The target is a putative heme oxygenase from Sphingomonas.

Target sequence: MLLNDPPRSIVAALRSATGGDHDRVDTAYGGFDLAAPDSYRTFLHAHARALPAAEDALVAVPGLPRFRPRTPLLAADLAALGETMPPPLPFTLPAGDAAAWGALYVVEGSRLGGIMLARSVPDGQPTAYLGARHLSGEWRELLGALDNAATLAGSDVWIDEAITGARATFDLYRRAAAAR

Starting antibody Fv, numbered sequentially along each chain: VH: QVQLVESGGGVVRPGRSLRLSCAASGFTLSNHGMNWVRQAPGKGLEWVAYISHKGNRKYYRDSVKGRFTISRDDSKNTLYLQMNSLRTEDTAVYYCARDPSAEGPDDDNFDAMEVWGLGTTVTVSS VL: DIVMTQSPLSLSVTPGEPASISCRSSQSHGKMFFPALIDWYLQKPGHSPQLLIYLVSNRFSGVPDRFSGSGSGTEYTLKISRVEAEDVGVYYCMQENYDSDTFGQGTKLEIK

Computed backbone of the complex, before any changes:
């Protein structure tokens, strides 16, 4: 009876399968000192090579939960620093409907990181991008929608596609840090 | 004054049911996700259940899933915990606790439990 | 589930001296995407718990500046720079998680 199925969270599966990818991105970005203005500027350029590419891919996907893009906030912060947006890296979602769900999970997860990272940025620097936090409850609602979609699909293939999408998105951010 | 007051605790035999209530005053419950947290005698804190501000998402610790149901009645500014098939290990003081507001220009994404109730005691014994 | 392990479980401190409480997560928490959502609570004797620190290092409203939080990866620390008599109680770390919140076992702070 489906009421007694064990509560396997797609979120737990994503975390378990992508932990190494997340660690590699943290390593790639670990050299930025957000308290140093030149380093902060370079940090924002790295994000600008990744986030717009991921968001552009996601806004075109039917059936995905609506999300609030941060590309304009990132552009505004760079403009306030006297910078322009670099060209984003090429990015195409992997095959399968669930790949976009995995990518959205990673993109929206970076709002959580923004809370912590913004504390390292000195007063007076623009932080509209890092400060673009979830509305209260929004993150839990996204994760609930992800669980519901995985349950409705009822398939390990759907889960594997979501993991593949998440991994591709972490890889995009990792590559964005290496580009100069 | 912001306050949460629990009620409905008592002494019951295993297998019986209890319904806990948490009355909110000084704020609008409908703007907040809500939690139940319990503390067995002489033990630490243990999260039990969560309900979103819209009531459309509910989460439970594994040991109570299928037995406990969290619910809210925002028209009465009240949170509930229906506890069925009670076991001796459910004996505890039960607290309700409020997450930050889901509205307003402060887009805080932390779900730390800012406001706690006074607790109500549930004792399950033969 | 993520397990939060506190150490020490009990701490006896002379007033005015510093105290430090560690909390170890069973999983490494990220920084850029899925940071540690680690909170600290104090339960004074006979009282309900109260929030001290949220998101690793942010003091909640009204919490004295002698309390500070830090950490990354699997290790998180609450520090009290000078312990006062009113700081007696049990300290809990907690990780926030989508499908469950998890408390550490608690650390009892006493005055010598």

The structures described here are computed, and every binding outcome is inferred from them rather than measured.

The first variant has tyrosine in place of heavy Asp107, methionine in place of light Phe34 and alanine in place of light Tyr98. The aspartate only grazes a target loop, whereas the phenylalanine sits among target His22, Tyr105, Trp139 and Phe170, and the original tyrosine rests on target Val11 and Leu143 and hydrogen-bonds to Asp147. The result is a far poorer predicted binder, so the starting design remains the template. No reliable pose emerges; removing two well-packed rings together may be responsible.

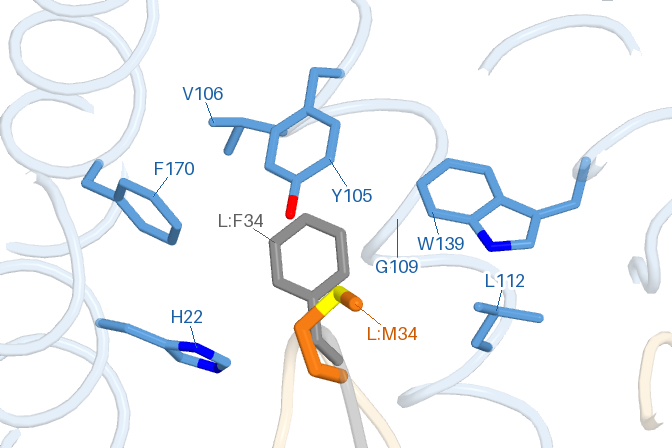
Methionine (orange) in place of light Phe34 (gray), with target residues including His22, Tyr105 and Trp139 in blue. Dashes in these pictures mark polar contacts in a single prediction; some don't hold up in repeat predictions, and the text doesn't count them.

Next come histidine in place of heavy Asp107, leucine in place of light Phe33, tryptophan in place of light Phe34 and serine in place of light Tyr98. Light Phe33, in CDR-L1, lies against target His22, Val25, Val106, Ser110, Phe170 and Tyr173. The predicted effect is strongly negative. The antibody cannot be placed with confidence, perhaps because three aromatic contacts change at once.

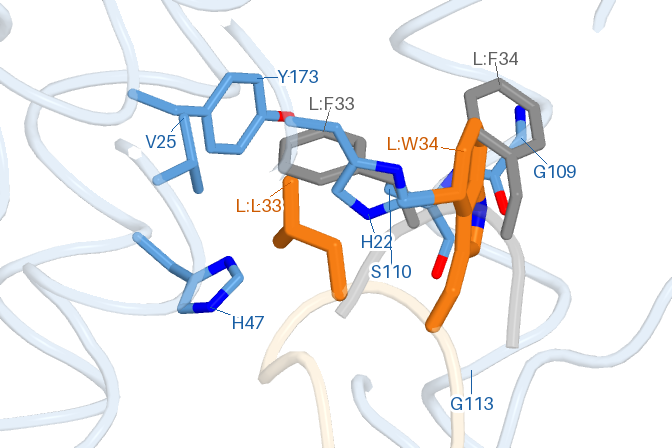
Leucine in place of light Phe33 and tryptophan in place of light Phe34, near target His22, Val25 and Tyr173.

Another variant combines asparagine in place of heavy His53 with three light-chain mutations: histidine in place of Lys31, methionine in place of Phe33 and leucine in place of Pro35. Heavy His53 is peripheral, the lysine's backbone bonds to target Asp26, and the proline rests on target Leu112, Gly113 and Met116. The modelled interaction gets much weaker. With no dependable pose, a distorted CDR-L1 is only a plausible explanation.

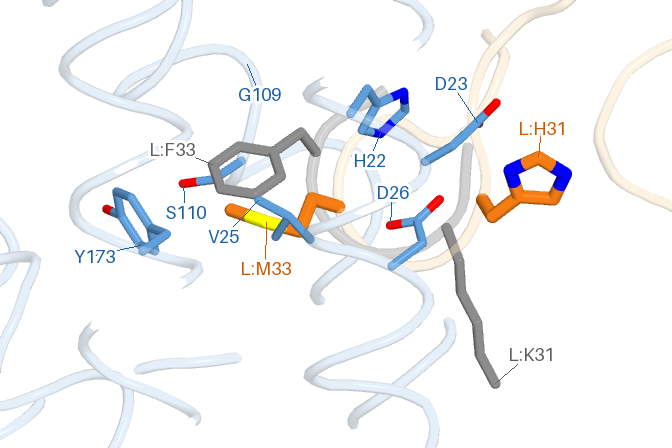
Methionine in place of light Phe33 and histidine in place of light Lys31, near target His22, Val25 and Asp26.

Leucine in place of heavy Pro100 accompanies tryptophan in place of both light Met32 and light Asn97, and threonine in place of light Phe33. The proline's backbone bonds to target Ser136, the methionine touches target Val25, Tyr29 and His47, and the asparagine bonds to target Arg15. The set is predicted to be deleterious, and its pose is uncertain. Losing light Phe33 is a recurring suspect, though never isolated.

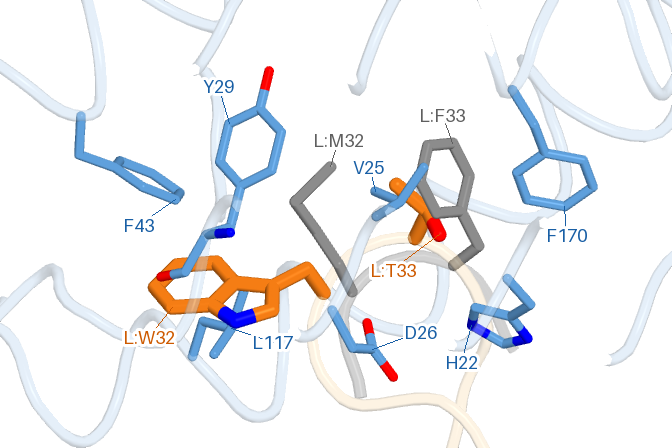
Tryptophan in place of light Met32 and threonine in place of light Phe33, near target Val25, Tyr29 and Phe170.

In CDR-H3, threonine goes in place of heavy Pro100 and valine in place of heavy Ala102, which just brushes target Ser136. The pair is predicted to be neutral and is not kept. Neither new residue holds a steady contact, suggesting that the proline's backbone bond is dispensable.

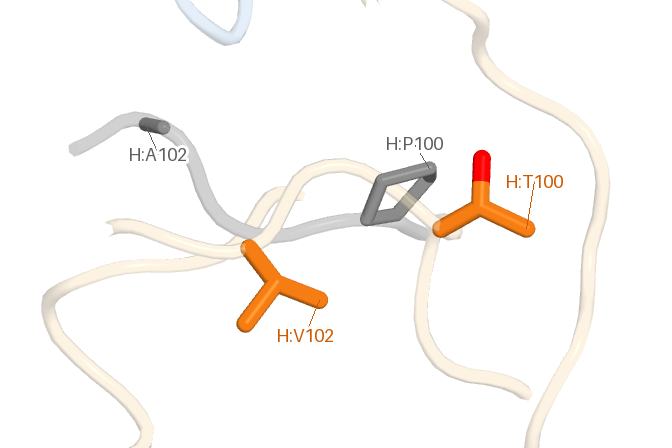
Valine in place of heavy Ala102 and threonine in place of heavy Pro100, with the old binder overlaid on the new pose and no target residue close enough to draw.

The next variant has asparagine in place of heavy Asp107, lysine in place of heavy Asn109 and histidine in place of light Tyr98. Heavy Asn109 hydrogen-bonds to the backbone of target His134 and Leu135. Predicted binding is essentially unchanged, and the template stays. The lysine lies near the like-charged target Arg133, while the histidine retains contact with target Leu143. New hydrogen bonds, including one from the heavy Asn107 backbone to target Arg140, may offset the losses.

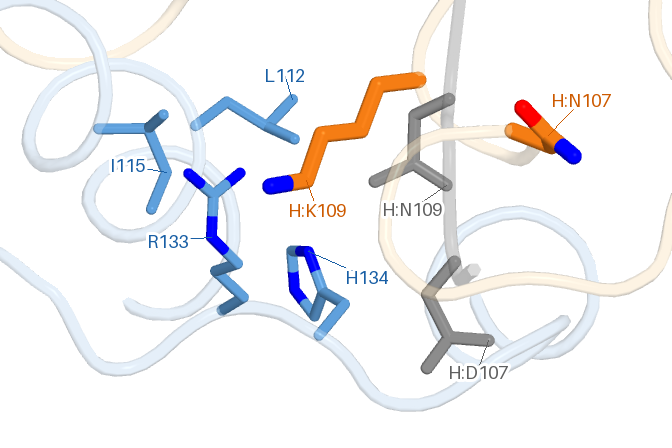
Lysine in place of heavy Asn109 and asparagine in place of heavy Asp107, near target Arg133 and His134, with the old binder overlaid on the new pose.

Glutamate in place of heavy Pro105 and glutamine in place of heavy Asn109 come with tyrosine in place of light Met32 and glutamine in place of light Asn58. The proline has no regular partner, the methionine lies by target Val25 and Tyr29, and light Asn58 bonds to target Arg119. This is a better predicted binder and becomes the template. Light Tyr32 packs against target Asp26, Gly30 and Leu117, while the longer light Gln58 keeps its bond and reaches target Ile115. Neither new heavy residue makes a lasting contact, so the gain plausibly comes from the light chain.

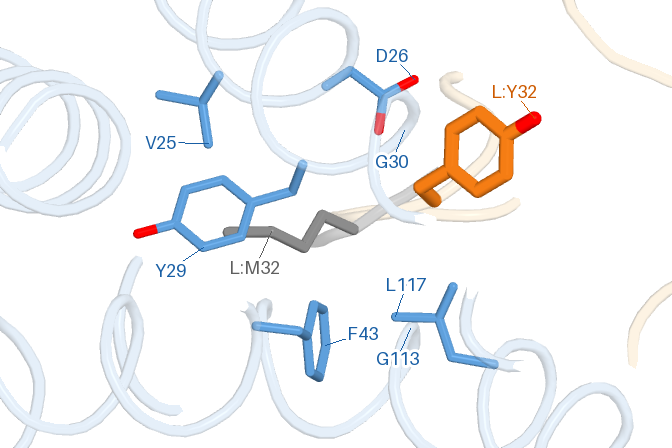
Tyrosine in place of light Met32, near target Asp26, Gly30 and Leu117.

On this template, leucine goes in place of light Lys31, whose backbone bonds to target Asp26, and serine in place of light Gln58, which spans target Ile115 and Arg119. The pair is expected to hurt considerably. Both positions keep their hydrogen bonds, but serine loses the packing and nearby CDR-L1 bonds rearrange. These modest changes do not fully explain so large a drop.

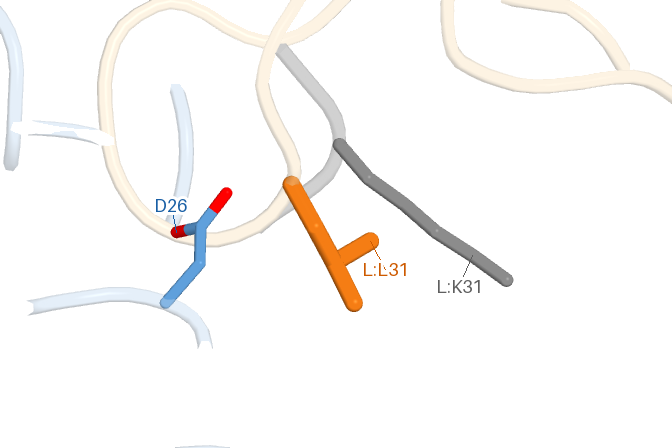
Leucine in place of light Lys31, beside target Asp26.

Lysine in place of both heavy Tyr50 and heavy Asp107 is combined with tyrosine in place of heavy Asp111 and leucine in place of light Gly30. Heavy Tyr50 leans on target Arg140, heavy Asp111 forms a salt bridge with it, and the other two make only glancing contact. The modelled interaction gets far weaker, with no trustworthy pose. Adding positive charge and removing negative charge near target Arg133 and Arg140 is a likely cause.

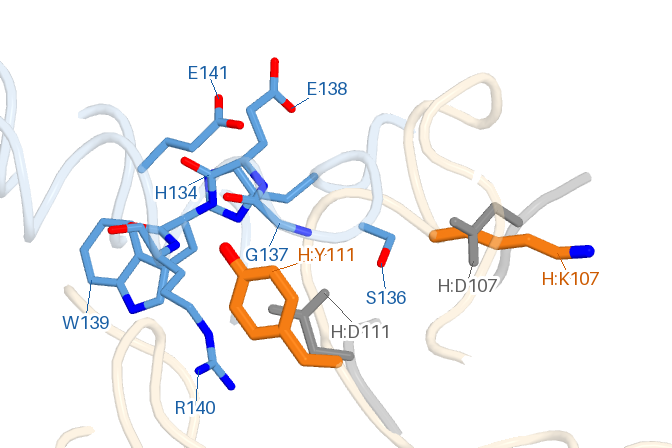
Tyrosine in place of heavy Asp111 and lysine in place of heavy Asp107, overlaid on the earlier pose near target His134, Ser136 and Arg140.

Asparagine in place of heavy Arg57 joins serine in place of light Gly30 and arginine in place of both light Leu55 and light Gln58. Heavy Arg57 touches target Gly144, and the leucine covers target Ile115 and Met116. The predicted effect is negative. The serine gains a bond to target Asp26, but heavy Asn57 and light Arg55 hardly engage, and light Arg58 sits against target Arg119. Lost packing and charge repulsion probably outweigh the new bond.

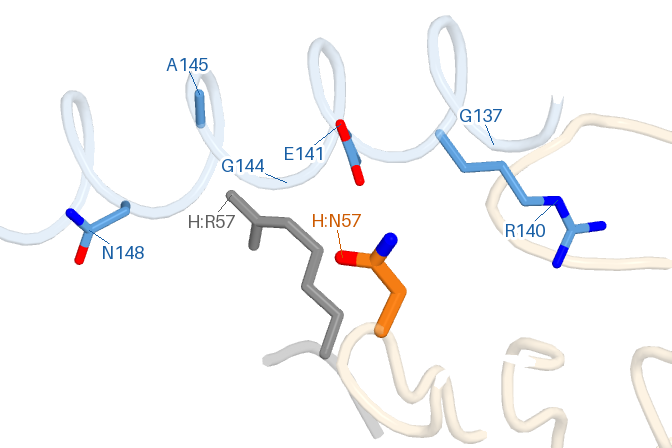
Asparagine in place of heavy Arg57, near target Glu141, Gly144 and Asn148.

Tryptophan is then tried in place of both light Phe34, which contacts target His22, Tyr105, Val106 and Gly109, and light Arg59, which lies near target Arg119. The variant is a poorer predicted binder. Although a like-charge pairing disappears and light Trp34 reaches more of its pocket, light Tyr32 loses target Leu117 and light Leu55 loses target Ile115. The larger ring may push its neighbours out of position.

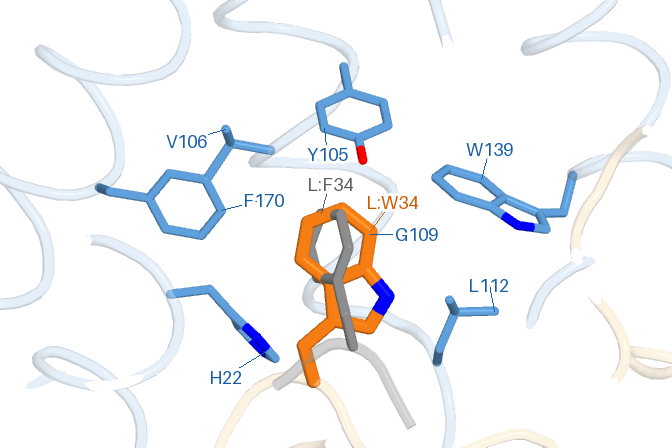
Tryptophan in place of light Phe34, among target His22, Tyr105, Trp139 and Phe170.

In CDR-L3, glutamate goes in place of light Asn97 and tryptophan in place of light Tyr98. Both old residues bond through their backbones to target Arg140, and the tyrosine lies across target Val11, Leu143 and Asp147. The predicted effect is neutral, so neither is retained. Glutamate forms a salt bridge with target Arg15 and tryptophan keeps much of the packing, but losing both backbone bonds may cancel any gain.

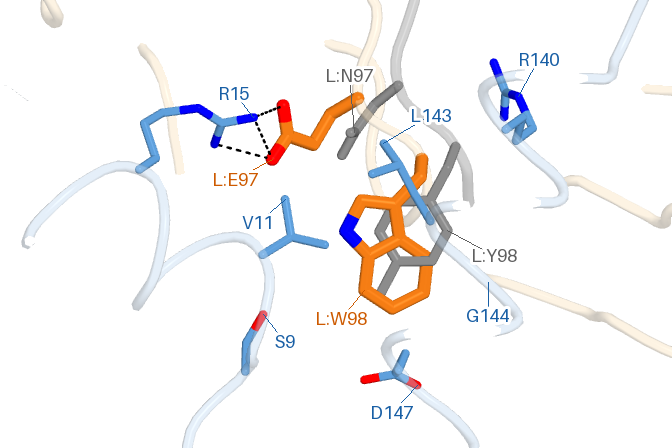
Tryptophan in place of light Tyr98 and glutamate in place of light Asn97, near target Val11, Arg15 and Leu143.

Lysine in place of heavy Asp108, now only skimming target Arg133, is paired with threonine in place of light Phe34, in the pocket by target His22 and Tyr105. The modelled interaction gets stronger, and both mutations enter the template. Threonine hydrogen-bonds to target His22, still touches Tyr105, and makes a backbone-to-backbone bond with Gly109. A small polar residue may let the loop settle closer to that helix. The lysine finds no stable partner, but heavy Arg57 gains a salt bridge to target Glu141, so the credit is uncertain.

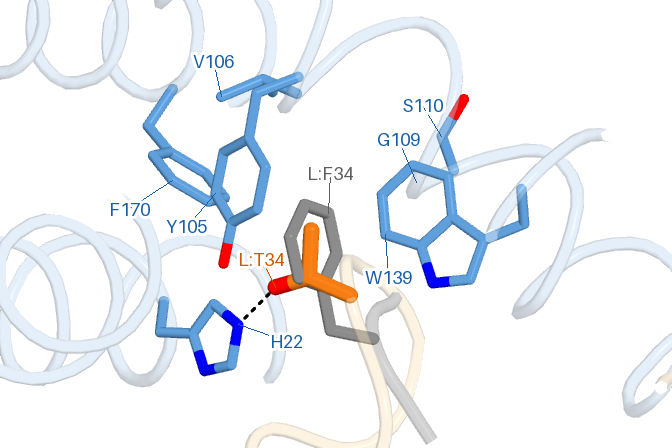
Threonine in place of light Phe34, near target His22, Tyr105 and Gly109.

Three light-chain mutations follow: isoleucine in place of Val56, aspartate in place of Asn97 and histidine in place of Tyr98. The valine touches target Met116, while the asparagine and tyrosine bond to target Arg15 and Asp147, respectively. The set is predicted to be beneficial and is carried forward. Isoleucine and histidine preserve most of the earlier contacts, and aspartate forms a salt bridge with target Arg15 plus a backbone bond to Arg140. Having both interactions, which glutamate did not achieve, may explain the improvement.

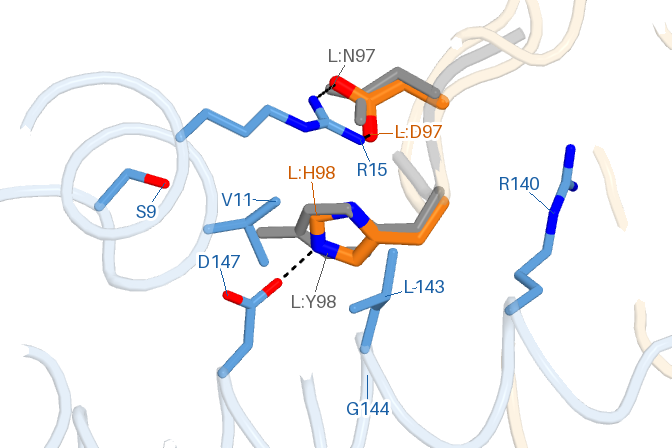
Histidine in place of light Tyr98 and aspartate in place of light Asn97, near target Arg15, Arg140 and Asp147.

Leucine goes in place of heavy Lys108, which has no consistent contact, and serine in place of light Leu55, which rests on target Leu112, Ile115 and Met116. This is a much poorer predicted binder. The new leucine merely grazes target Arg133, the serine scarcely reaches target Met116, and two CDR-H3 backbone bonds disappear. Serine is probably too small and polar for this hydrophobic patch.

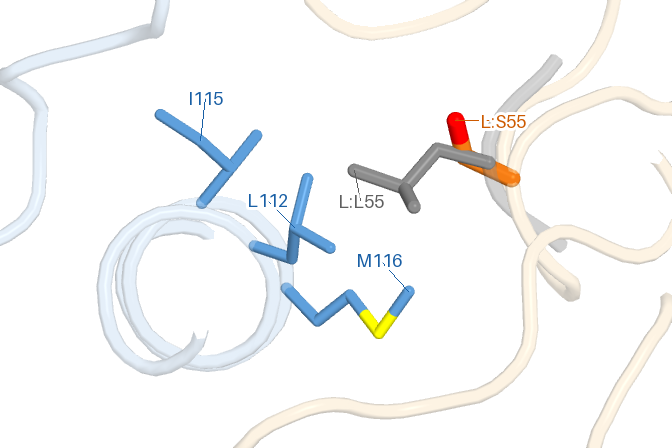
Serine in place of light Leu55, facing target Leu112, Ile115 and Met116.

Phenylalanine in place of light Tyr32 comes with leucine in place of light Tyr54. The former tyrosine contacts target Asp26 and Leu117; the latter, a framework residue, hydrogen-bonds to target Arg133. The predicted effect is large and negative. Phenylalanine leaves target Asp26 for a site by His47, Ser110 and Gly113, and leucine makes no stable contact. Either the shifted ring or the lost framework bond could be responsible.

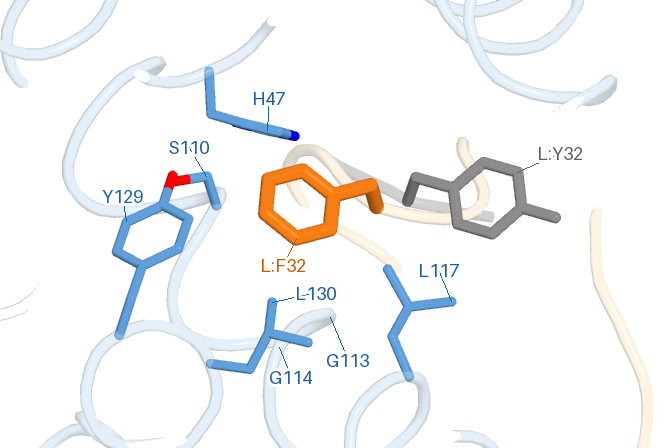
Phenylalanine in place of light Tyr32, near target His47, Gly113 and Leu117.

Aspartate in place of heavy Ser101, which brushes target Ser136, accompanies leucine in place of light Tyr32. Together they are expected to hurt badly. Aspartate remains marginal and leucine keeps the contacts with target Asp26 and Leu117, although heavy Tyr59 loses its contact with target Arg140 and heavy Gln109 its bond to target Arg133. The local contacts do not explain the size of the effect.

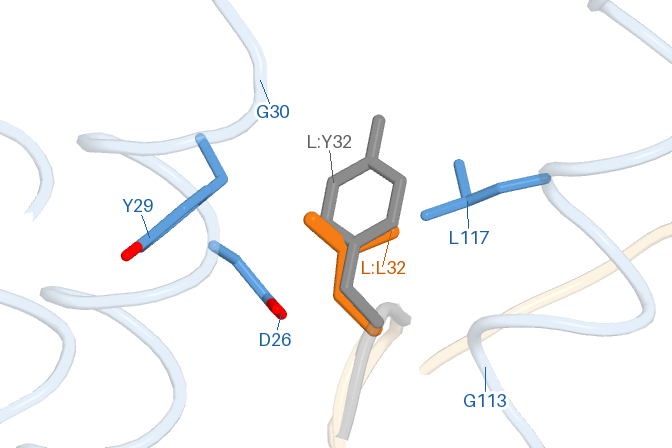
Leucine in place of light Tyr32, near target Asp26, Tyr29 and Leu117.

The best design overall carries heavy Glu105, Lys108 and Gln109 with light Tyr32, Thr34, Ile56, Gln58, Asp97 and His98. It is a far better predicted binder than the start, and its interface is confidently modelled.

Final sequence: VH: QVQLVESGGGVVRPGRSLRLSCAASGFTLSNHGMNWVRQAPGKGLEWVAYISHKGNRKYYRDSVKGRFTISRDDSKNTLYLQMNSLRTEDTAVYYCARDPSAEGEDDKQFDAMEVWGLGTTVTVSS VL: DIVMTQSPLSLSVTPGEPASISCRSSQSHGKYFTPALIDWYLQKPGHSPQLLIYLISQRFSGVPDRFSGSGSGTEYTLKISRVEAEDVGVYYCMQEDHDSDTFGQGTKLEIK

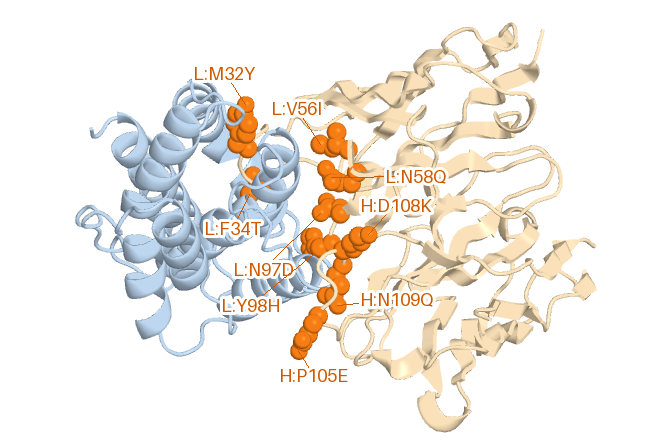
The whole final complex, with the target pale blue, the binder pale orange and the side chains that differ from the start as orange spheres.

The predictions favor a CDR-L1 fitted among the target's helices: tyrosine at light 32, phenylalanine at light 33 against target Val25, Phe170 and Tyr173, and a small hydrogen-bonding residue at light 34. They also favor aliphatic side chains at light 55 and 56 around target Met116, glutamine at light 58, aspartate at light 97 facing target Arg15, and a hydrogen-bonding ring at light 98 by target Asp147. Around target Arg140, the preferred design keeps heavy Tyr50, heavy Asp111 and light Asp101, with heavy Arg57 paired to target Glu141.

Because mutations always come in groups, each preference is an inference. With that caution, the predictions argue against replacing light Tyr32 or Phe33, enlarging light 34 to tryptophan, making light 55 polar, shrinking light 98 to alanine or serine, and adding positive charge beside target Arg119 or Arg140.